# A helical minibinder against a nitrogen fixation protein

The target is a nitrogen fixation protein from *Pelagibaculum spongiae*, possibly a single domain of a longer chain. The binding site consists mainly of a helix and the loop that follows it, offering a mixture of nonpolar side chains, charged groups and exposed backbone.

Target sequence: MKANKVKIAISSLNGQIVTGQPGRCPKFIVFTVENRKIMSEKIIELTEDQLLSVAEQDQPHPLDGVSVLIASGVGEGFVAKMAKREIKALATSLTGPRIAAQCYLSDTLPLKAARKSKSK

Starting binder, 65 residues: SIYEAFEGYTEKEFIKLIAENIRNAIKMMKESEEPEEYEQALRNLGRALRMFLEYKKEKEEEENQ

Computed backbone of the complex, before any changes:
């Protein structure tokens, strides 16, 4: 079962804190997790063509293999777009990338509701 | 266990995290404009309280060893 291996992506513009707008974010911290423990982390930088808001769905992507993406805010459109990639997109009020991943793994991550895509 | 995910955290840091999560959940409740937001804030509060209760249970078990 692949359930024991998880990759968690954190949108992080400066590589230090959880940031928003993950569709336009060029930098992600990716944690590789086994048995609910973080085994490694690395920075993945995206080119303009690889930004999640514009990347073509059926092409290889640097974030392939990620099962969950955590940002400081997400819109409903982004959530739906990530679901097509089998990525669960979550928003949190936590600012620490590692602690956000740790809270996700223990089912204690405080979540924010996705922003509605249209209200006008 | 909750400890498996939080390797490297001190007791003081863990308590501070719980307190921050409680405060943020209450803030979200006060600022909610939609039932879905309010329901999420309640779930967040429950998550933070569970962190605290599990912490206390583990501390009591350590004291009884």
């Amino acid at each position: 079962m692949k359930a024991n291996k998880v990759k968690i992506a954190i949108s992080s513009l400066n590589g230090q804190i959880v940031t928003g707008q993950p569709g336009r974010c060029p930098k992600f911290i990716v944690f590789t997790v086994e048995n609910r423990k973080i085994m490694s982390e690395k920075i993945i930088e995206l080119t303009e063509d690889q930004l999640l808001s514009v990347a073509e769905q059926d092409q290889p992507h640097p974030l392939d293999g990620v099962s969950v993406l955590i940002a400081s805010g997400v819109g409903e459109g982004f959530v739906a777009k990530m679901a097509k990639r089998e990525i669960k997109a979550l928003a949190t009020s936590l600012t620490g990338p590692r602690i956000a991943a740790q809270c996700y793994l223990s089912d204690t991550l405080p979540l924010k509701a996705a922003r509605k895509s249209k209200s006008k | 266990s909750i400890y498996e995910a939080f390797e490297g955290y001190t007791e003081k840091e863990f308590i501070k995290l719980i307190a921050e999560n409680i405060r943020n959940a209450i803030k979200m409740m006060k600022e909610s404009e939609e039932p879905e937001e309010y329901e999420q804030a309640l779930r967040n509060l429950g998550r933070a309280l569970r962190m605290f209760l599990e912490y206390k249970k583990e501390k009591e078990e350590e004291e009884n060893q």

In the starting model, the binder's first helix, the adjoining loop and part of its second helix face Ile99, Gln102 and Cys103 on the target helix. Its third helix lies along the target loop from Asp107 to Leu111. All the structures and binding outcomes described here come from computation, and none has been measured.

Each mutant is made from, and compared with, the current lead, meaning the best design so far. Mutations always refer to the binder.

## 1. p.Gln40His

Gln40, in the binder's third helix, rests against target Leu111. With histidine here, the design ranks far lower, and no reliable complex is modelled. A rigid ring may be unable to lie against the leucine as the flexible glutamine does.

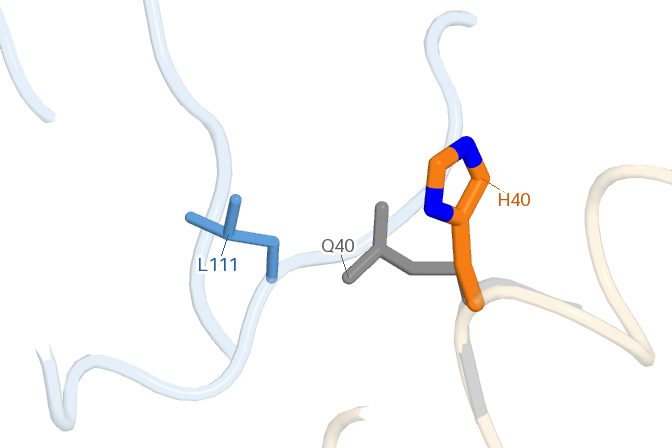
The p.Gln40His mutant is overlaid on the earlier pose near target Leu111, with the old side chain in gray, the new one in orange and target residues in blue. In every panel, a dashed line is a polar contact in that particular model; some don't hold up in repeat predictions, and the text doesn't count them.

## 2. p.Arg47Phe

Further along the same helix, Arg47 lies against target Thr108. The phenylalanine mutant is a much poorer predicted binder and has no trustworthy pose. Arginine combines a pliable hydrocarbon stem with a polar tip, which plausibly suits this partly polar loop better than a stiff aromatic ring.

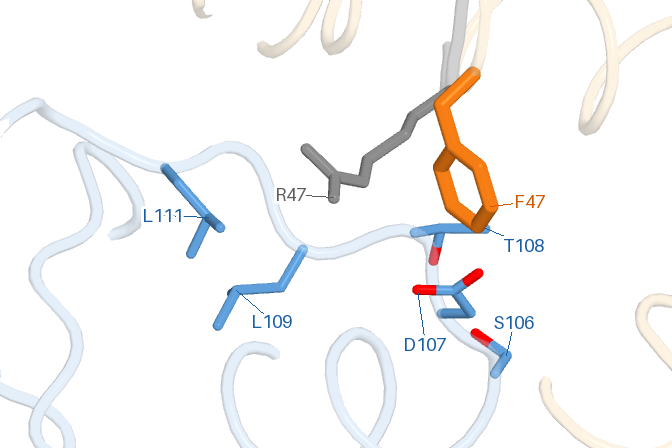
The p.Arg47Phe mutant is overlaid on the earlier pose beside target residues Ser106 to Leu109 and Leu111.

## 3. p.Asn44Asp

Asn44, also in the third helix, touches target Pro110 and Leu111 and hydrogen-bonds to the Leu111 backbone. Predicted affinity falls sharply with aspartate, and the binder's placement becomes uncertain. The two side chains are nearly identical in shape, but aspartate is charged and lacks the amide's hydrogen-bond donor. The backbone contact probably needs that neutral amide.

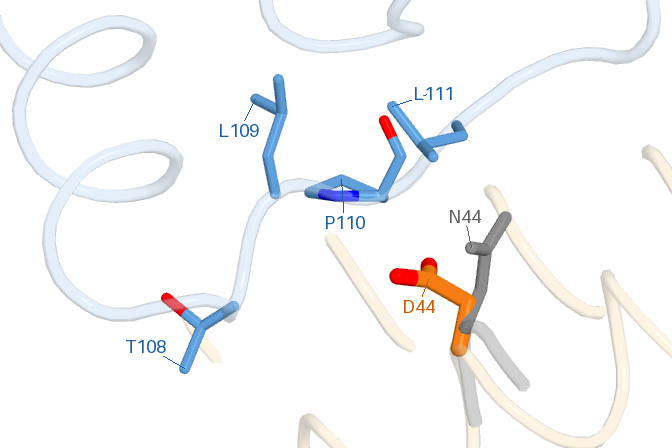
The p.Asn44Asp mutant is overlaid on the earlier pose beside target residues Thr108 to Leu111.

## 4. p.Ala5Ile

Ala5, in the binder's first helix, meets the target through a backbone hydrogen bond to Gln102. The isoleucine mutant ranks higher and becomes the current lead.

The hydrogen bond survives, and the larger side chain now packs against target Arg36, Gln102, Leu105 and Ser106. Isoleucine appears to cover a patch that alanine is too short to reach. Even polar residues can contribute to such a patch through their carbon atoms.

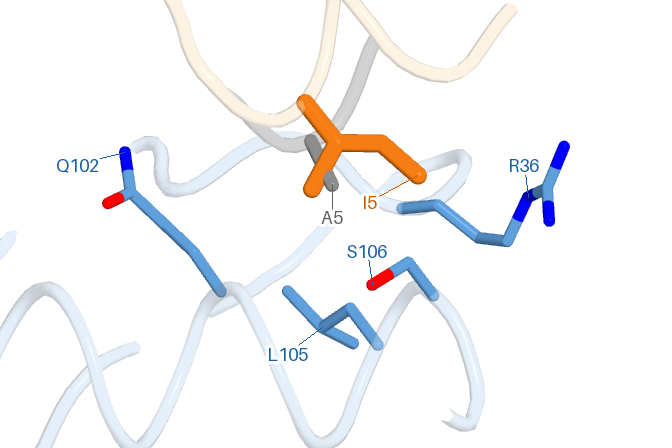
The p.Ala5Ile mutation is shown with target Arg36, Gln102, Leu105 and Ser106.

## 5. p.Tyr9Val

Tyr9 sits in the loop after the binder's first helix and leans on target Ile99. Valine is predicted to stabilize the complex greatly, and this mutant takes over as the current lead.

Val9 itself only grazes Ile99 and Gln102. Elsewhere, the backbone of binder Glu7 gains a hydrogen bond to target Gln102 and binder Leu17 reaches target Leu94, while binder Gln40 loses contact with target Lys112. The benefit therefore seems indirect: a compact residue may let the neighboring parts of the binder settle closer to the target.

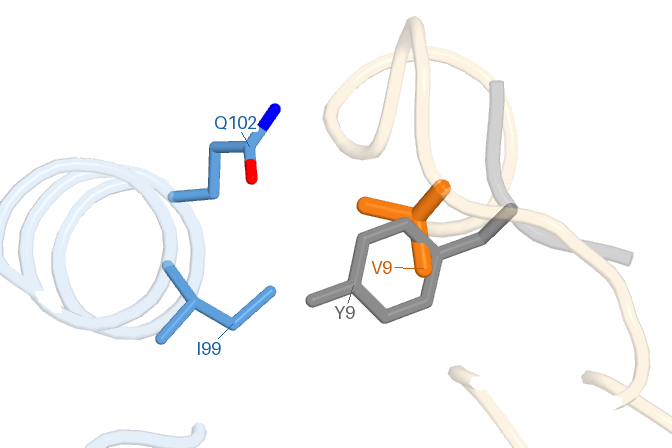
The p.Tyr9Val mutation is shown with target Ile99 and Gln102.

## 6. p.Asn44His

Binder Asn44 still lies against target Pro110 and Leu111, bonded to the latter's backbone. The histidine mutant is expected to be a far weaker binder, and no dependable pose emerges. Histidine can donate a hydrogen bond, so that ability alone seems insufficient. Its ring is bulkier and presents the donor at a different position.

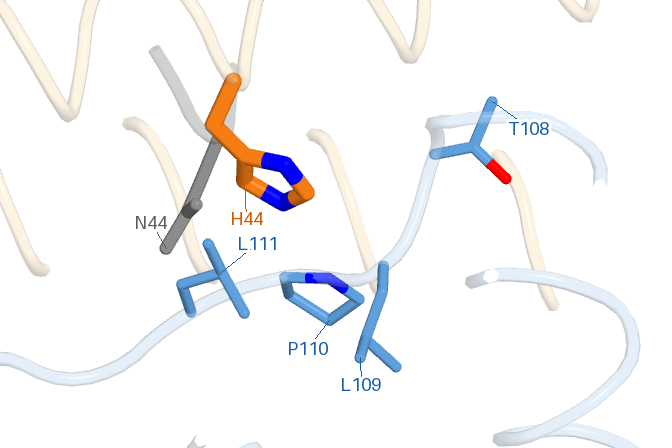
The p.Asn44His mutation is shown with target residues Thr108 to Leu111.

## 7. p.Glu36Lys

Glu36, near the start of the binder's third helix, forms a salt bridge with target Lys116. Reversing its charge leaves predicted affinity about the same, and the current lead stays. Lys36 makes no lasting contact with the target. Salt bridges at the edge of an interface compete with water, which may be why this one is dispensable.

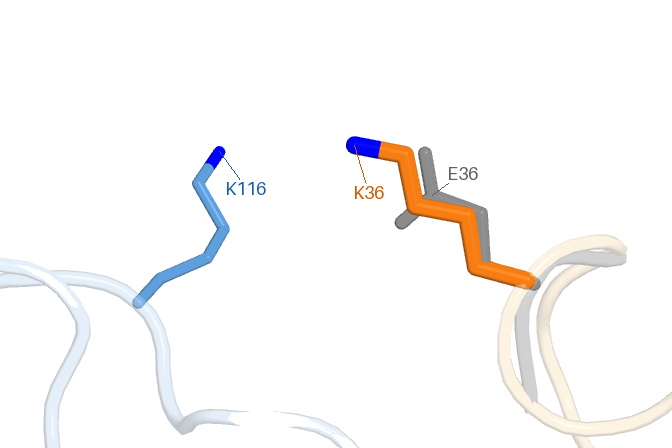
The p.Glu36Lys mutation is shown with target Lys116.

## 8. p.Arg50Leu

In the current lead, Arg50 of the third helix hydrogen-bonds to the backbone of target Ser106 and Asp107. Leucine makes the design a poorer predicted binder. It finds no stable contact with the target, so the likely cost is that polar interactions are given up with nothing to replace them.

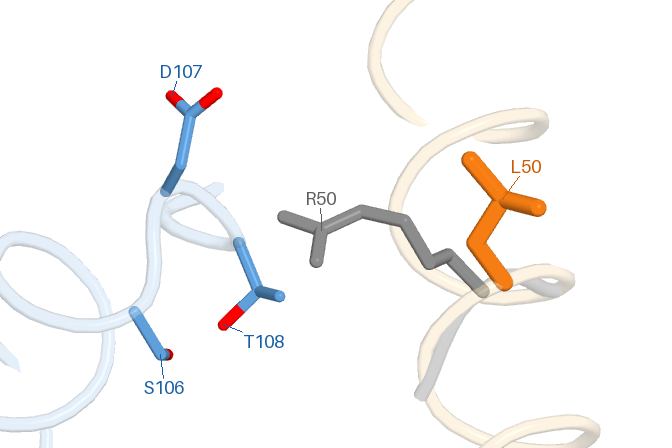
The p.Arg50Leu mutation is shown with target Ser106, Asp107 and Thr108.

## 9. p.Met28Lys

Met28, in the binder's second helix, brushes target Leu111, Lys112 and Ala113. The lysine mutant ranks about level with the current lead and is not kept. Lys28 has no persistent partner on the target, while binder Gln40 regains contact with target Lys112. The methionine's glancing contacts apparently contribute little.

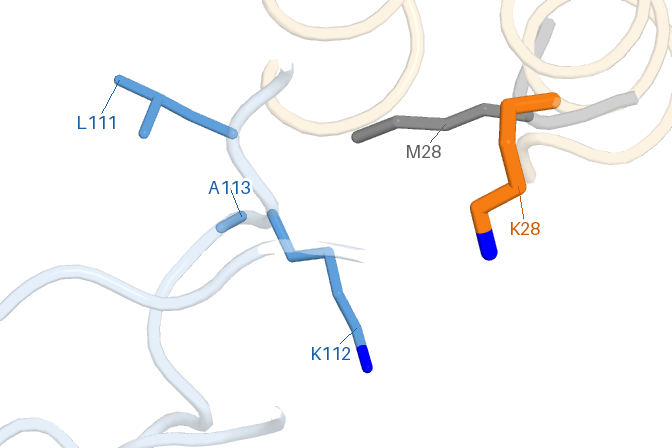
The p.Met28Lys mutation is shown with target Leu111, Lys112 and Ala113.

## 10. p.Asn24Phe and p.Met51Leu

Asn24, in the binder's second helix, only just reaches target Ser93, while Met51, in the third, packs against target Thr108. With both replaced, predicted affinity rises, and the double mutant becomes the current lead.

Phe24 lies against Ser93 and Pro110, and Leu51 keeps the Thr108 contact. Binder Val9 now packs against target Ile99 and binder Leu17 against Cys103, while the salt bridge from binder Glu36 to Lys116 disappears. Aromatic rings often pair well with proline, which makes Phe24 a plausible contributor, but the gain cannot be assigned to either mutation alone.

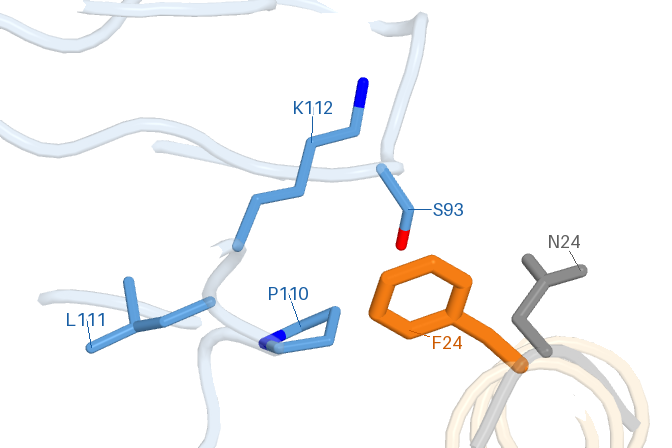
The p.Asn24Phe mutation is shown with target Ser93, Pro110, Leu111 and Lys112.

## 11. p.Ile5Tyr and p.Leu17Trp

Binder Ile5 covers target Arg36, Gln102, Leu105 and Ser106, with its backbone bonded to Gln102. Leu17, in the second helix, contacts target Leu94, Ile99 and Cys103. Placing aromatic residues at both positions is predicted to destabilize the complex severely, and no credible pose remains. Large rings may crowd surfaces that are already well fitted, although either mutation, or both, could be responsible.

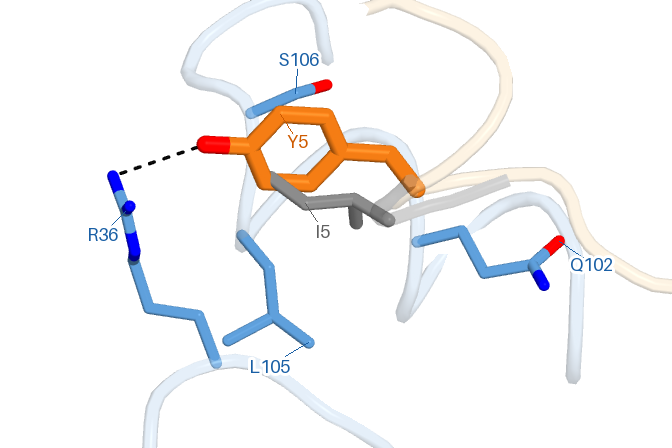
The p.Ile5Tyr mutation is shown with target Arg36, Gln102, Leu105 and Ser106.

## 12. p.Glu34Lys

Glu34, in the loop before the binder's third helix, makes only marginal contact with target Lys116. The lysine mutant is a comparable predicted binder and does not displace the current lead. Lys34 grazes the same residue. The charges are probably too exposed to water for attraction or repulsion to matter much.

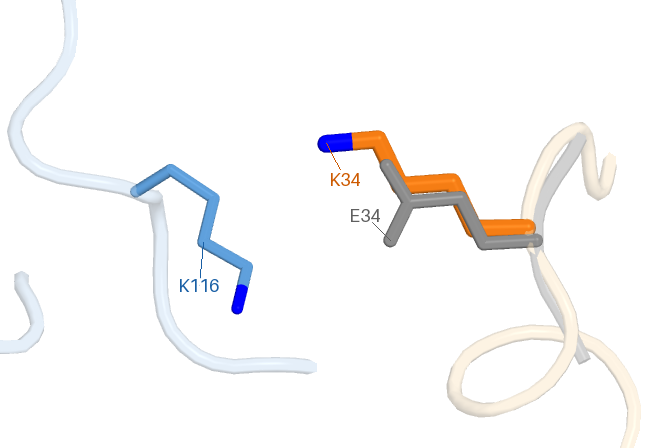
The p.Glu34Lys mutation is shown with target Lys116.

## 13. p.Phe24Ile

Binder Phe24 rests on target Ser93 and Pro110. With isoleucine in its place, the design ranks lower.

Ile24 keeps both contacts and adds Leu94, and the salt bridge from binder Glu36 to target Lys116 returns. However, binder Ile2 parts from target Ser106, Val9 parts from Ile99, and Arg47 loses a hydrogen bond to the Leu109 backbone. The flat ring may seat the whole binder better than a branched side chain does, even though the latter gains a local contact.

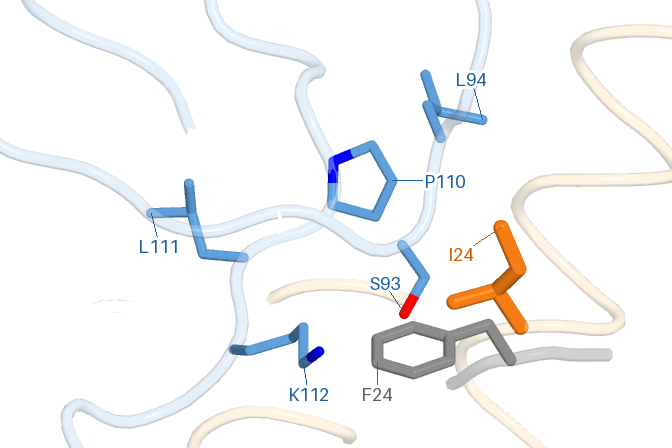
The p.Phe24Ile mutation is shown with target Ser93, Leu94, Pro110, Leu111 and Lys112.

## 14. p.Arg50Met

Binder Arg50 now forms a salt bridge with target Asp107 and a hydrogen bond to its backbone. The methionine mutant is expected to bind about as well, and the current lead retains arginine.

Met50 packs against target Thr108. Binder Asn44 gains packing against target Leu111, while Val9 loses it against Ile99. Long, flexible methionine may offset the missing polar bonds with a contact that leucine did not make, though the two were tried in different leads.

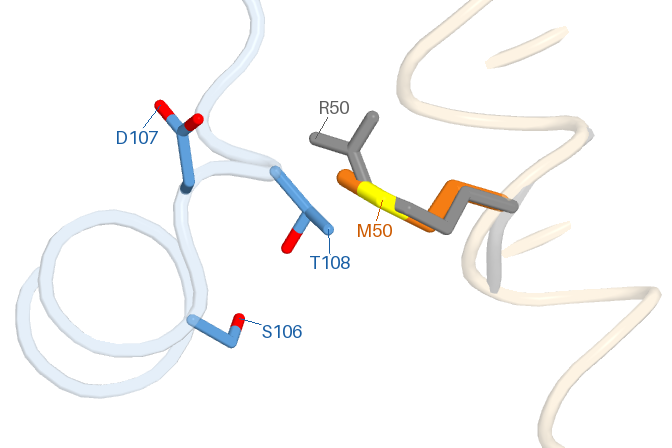
The p.Arg50Met mutation is shown with target Ser106, Asp107 and Thr108.

## 15. p.Glu34Ser

Serine replaces the binder's loop residue Glu34, which skims target Lys116. Predicted affinity is essentially unchanged, and the mutation is not carried forward. Ser34 has no sustained contact with the target. Negative, positive and neutral residues all fare alike here, suggesting that the position lies outside the working interface.

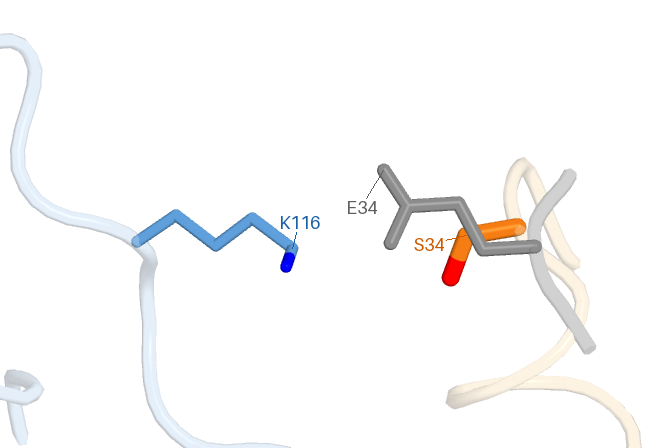
The p.Glu34Ser mutation is shown with target Lys116.

## 16. p.Asn44Asp

Aspartate is tried again at binder position 44, where the current lead's asparagine touches target Pro110 and bonds to the Leu111 backbone. The mutant ranks far lower and again lacks a reliable pose. The improvements made elsewhere do not appear to compensate for losing the amide.

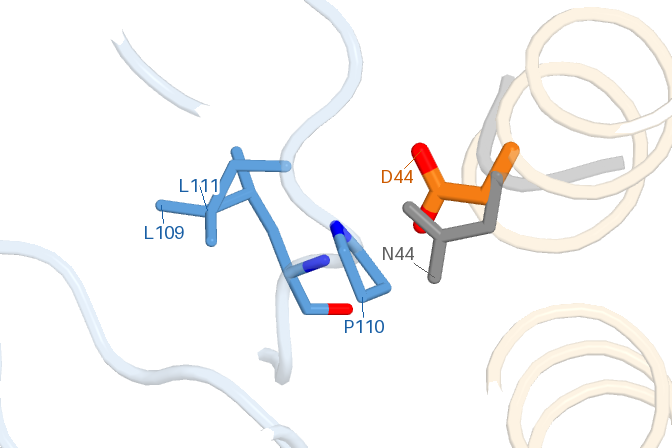
The p.Asn44Asp mutant is overlaid on the earlier pose beside target Leu109, Pro110 and Leu111.

## 17. p.Ile5Ala and p.Val9Met

Binder Ile5 packs against target Arg36, Gln102, Leu105 and Ser106, and binder Val9 against Ile99. Restoring the original alanine and introducing methionine gives a much poorer predicted binder.

Ala5 retains only the backbone hydrogen bond to Gln102, while Met9 still touches Ile99. Binder Phe6 loses its contact with Ile99, and the hydrogen bonds from binder Glu7 to target Gln102 and from binder Arg47 to target Leu109 vanish. This fits the earlier preference for isoleucine at position 5 and a compact residue at position 9, but the separate effects are unresolved.

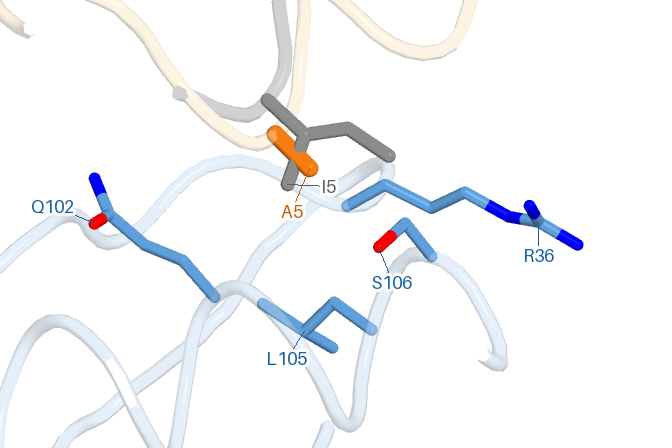
The p.Ile5Ala mutation is shown with target Arg36, Gln102, Leu105 and Ser106.

## 18. p.Asn44Ser

Serine takes the place of binder Asn44, the residue that meets target Pro110 and the Leu111 backbone. Predicted affinity falls steeply, and the complex cannot be modelled with confidence. Serine is neutral and can donate a hydrogen bond, but it is probably too short. Together with aspartate and histidine, it suggests a need for both the reach and the chemistry of asparagine.

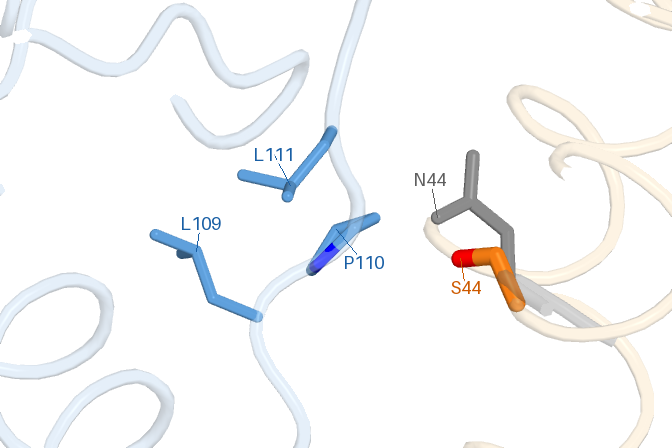
The p.Asn44Ser mutant is overlaid on the earlier pose beside target Leu109, Pro110 and Leu111.

## The resulting design and what the target favors

The best design overall is mutant 10, carrying p.Ala5Ile, p.Tyr9Val, p.Asn24Phe and p.Met51Leu. It ranks far higher than the starting binder, and its interface is predicted with confidence.

Final binder: SIYEIFEGVTEKEFIKLIAENIRFAIKMMKESEEPEEYEQALRNLGRALRLFLEYKKEKEEEENQ

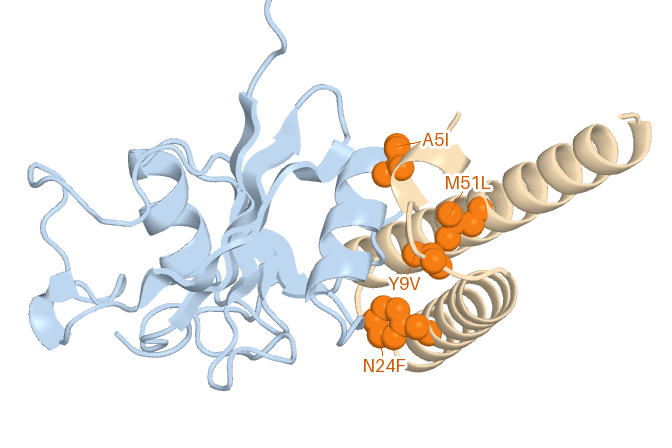
The whole final complex is shown with the target in pale blue, the binder in pale orange and the side chains that differ from the start as orange spheres.

Against the target helix, the predictions favor nonpolar side chains of carefully matched size. Isoleucine at binder position 5 covers the patch around target Leu105, and a compact valine at position 9 suits Ile99. Binder Phe6 and Leu17 complete this packing, while the backbone at positions 5 and 7 bonds to target Gln102. Tyrosine at position 9, or large aromatics at 5 and 17 together, are best avoided.

Along the target loop, the predictions favor asparagine at binder position 44, bonded to the Leu111 backbone, where aspartate, histidine and serine all fare badly. On either side, flexible, polar Gln40 and Arg47 are strongly preferred to the rings tried in their place. Phenylalanine is favored over isoleucine at position 24, against target Ser93 and Pro110. Position 50 accepts arginine or methionine, long residues that reach the target, more readily than leucine, and position 51 can meet target Thr108 with leucine or methionine.

At the rim, changes to binder positions 28, 34 and 36 make little predicted difference. The modelled binding depends far more on close packing against the target helix and well-placed hydrogen bonds to the loop's backbone than on charge pairing with target Lys116.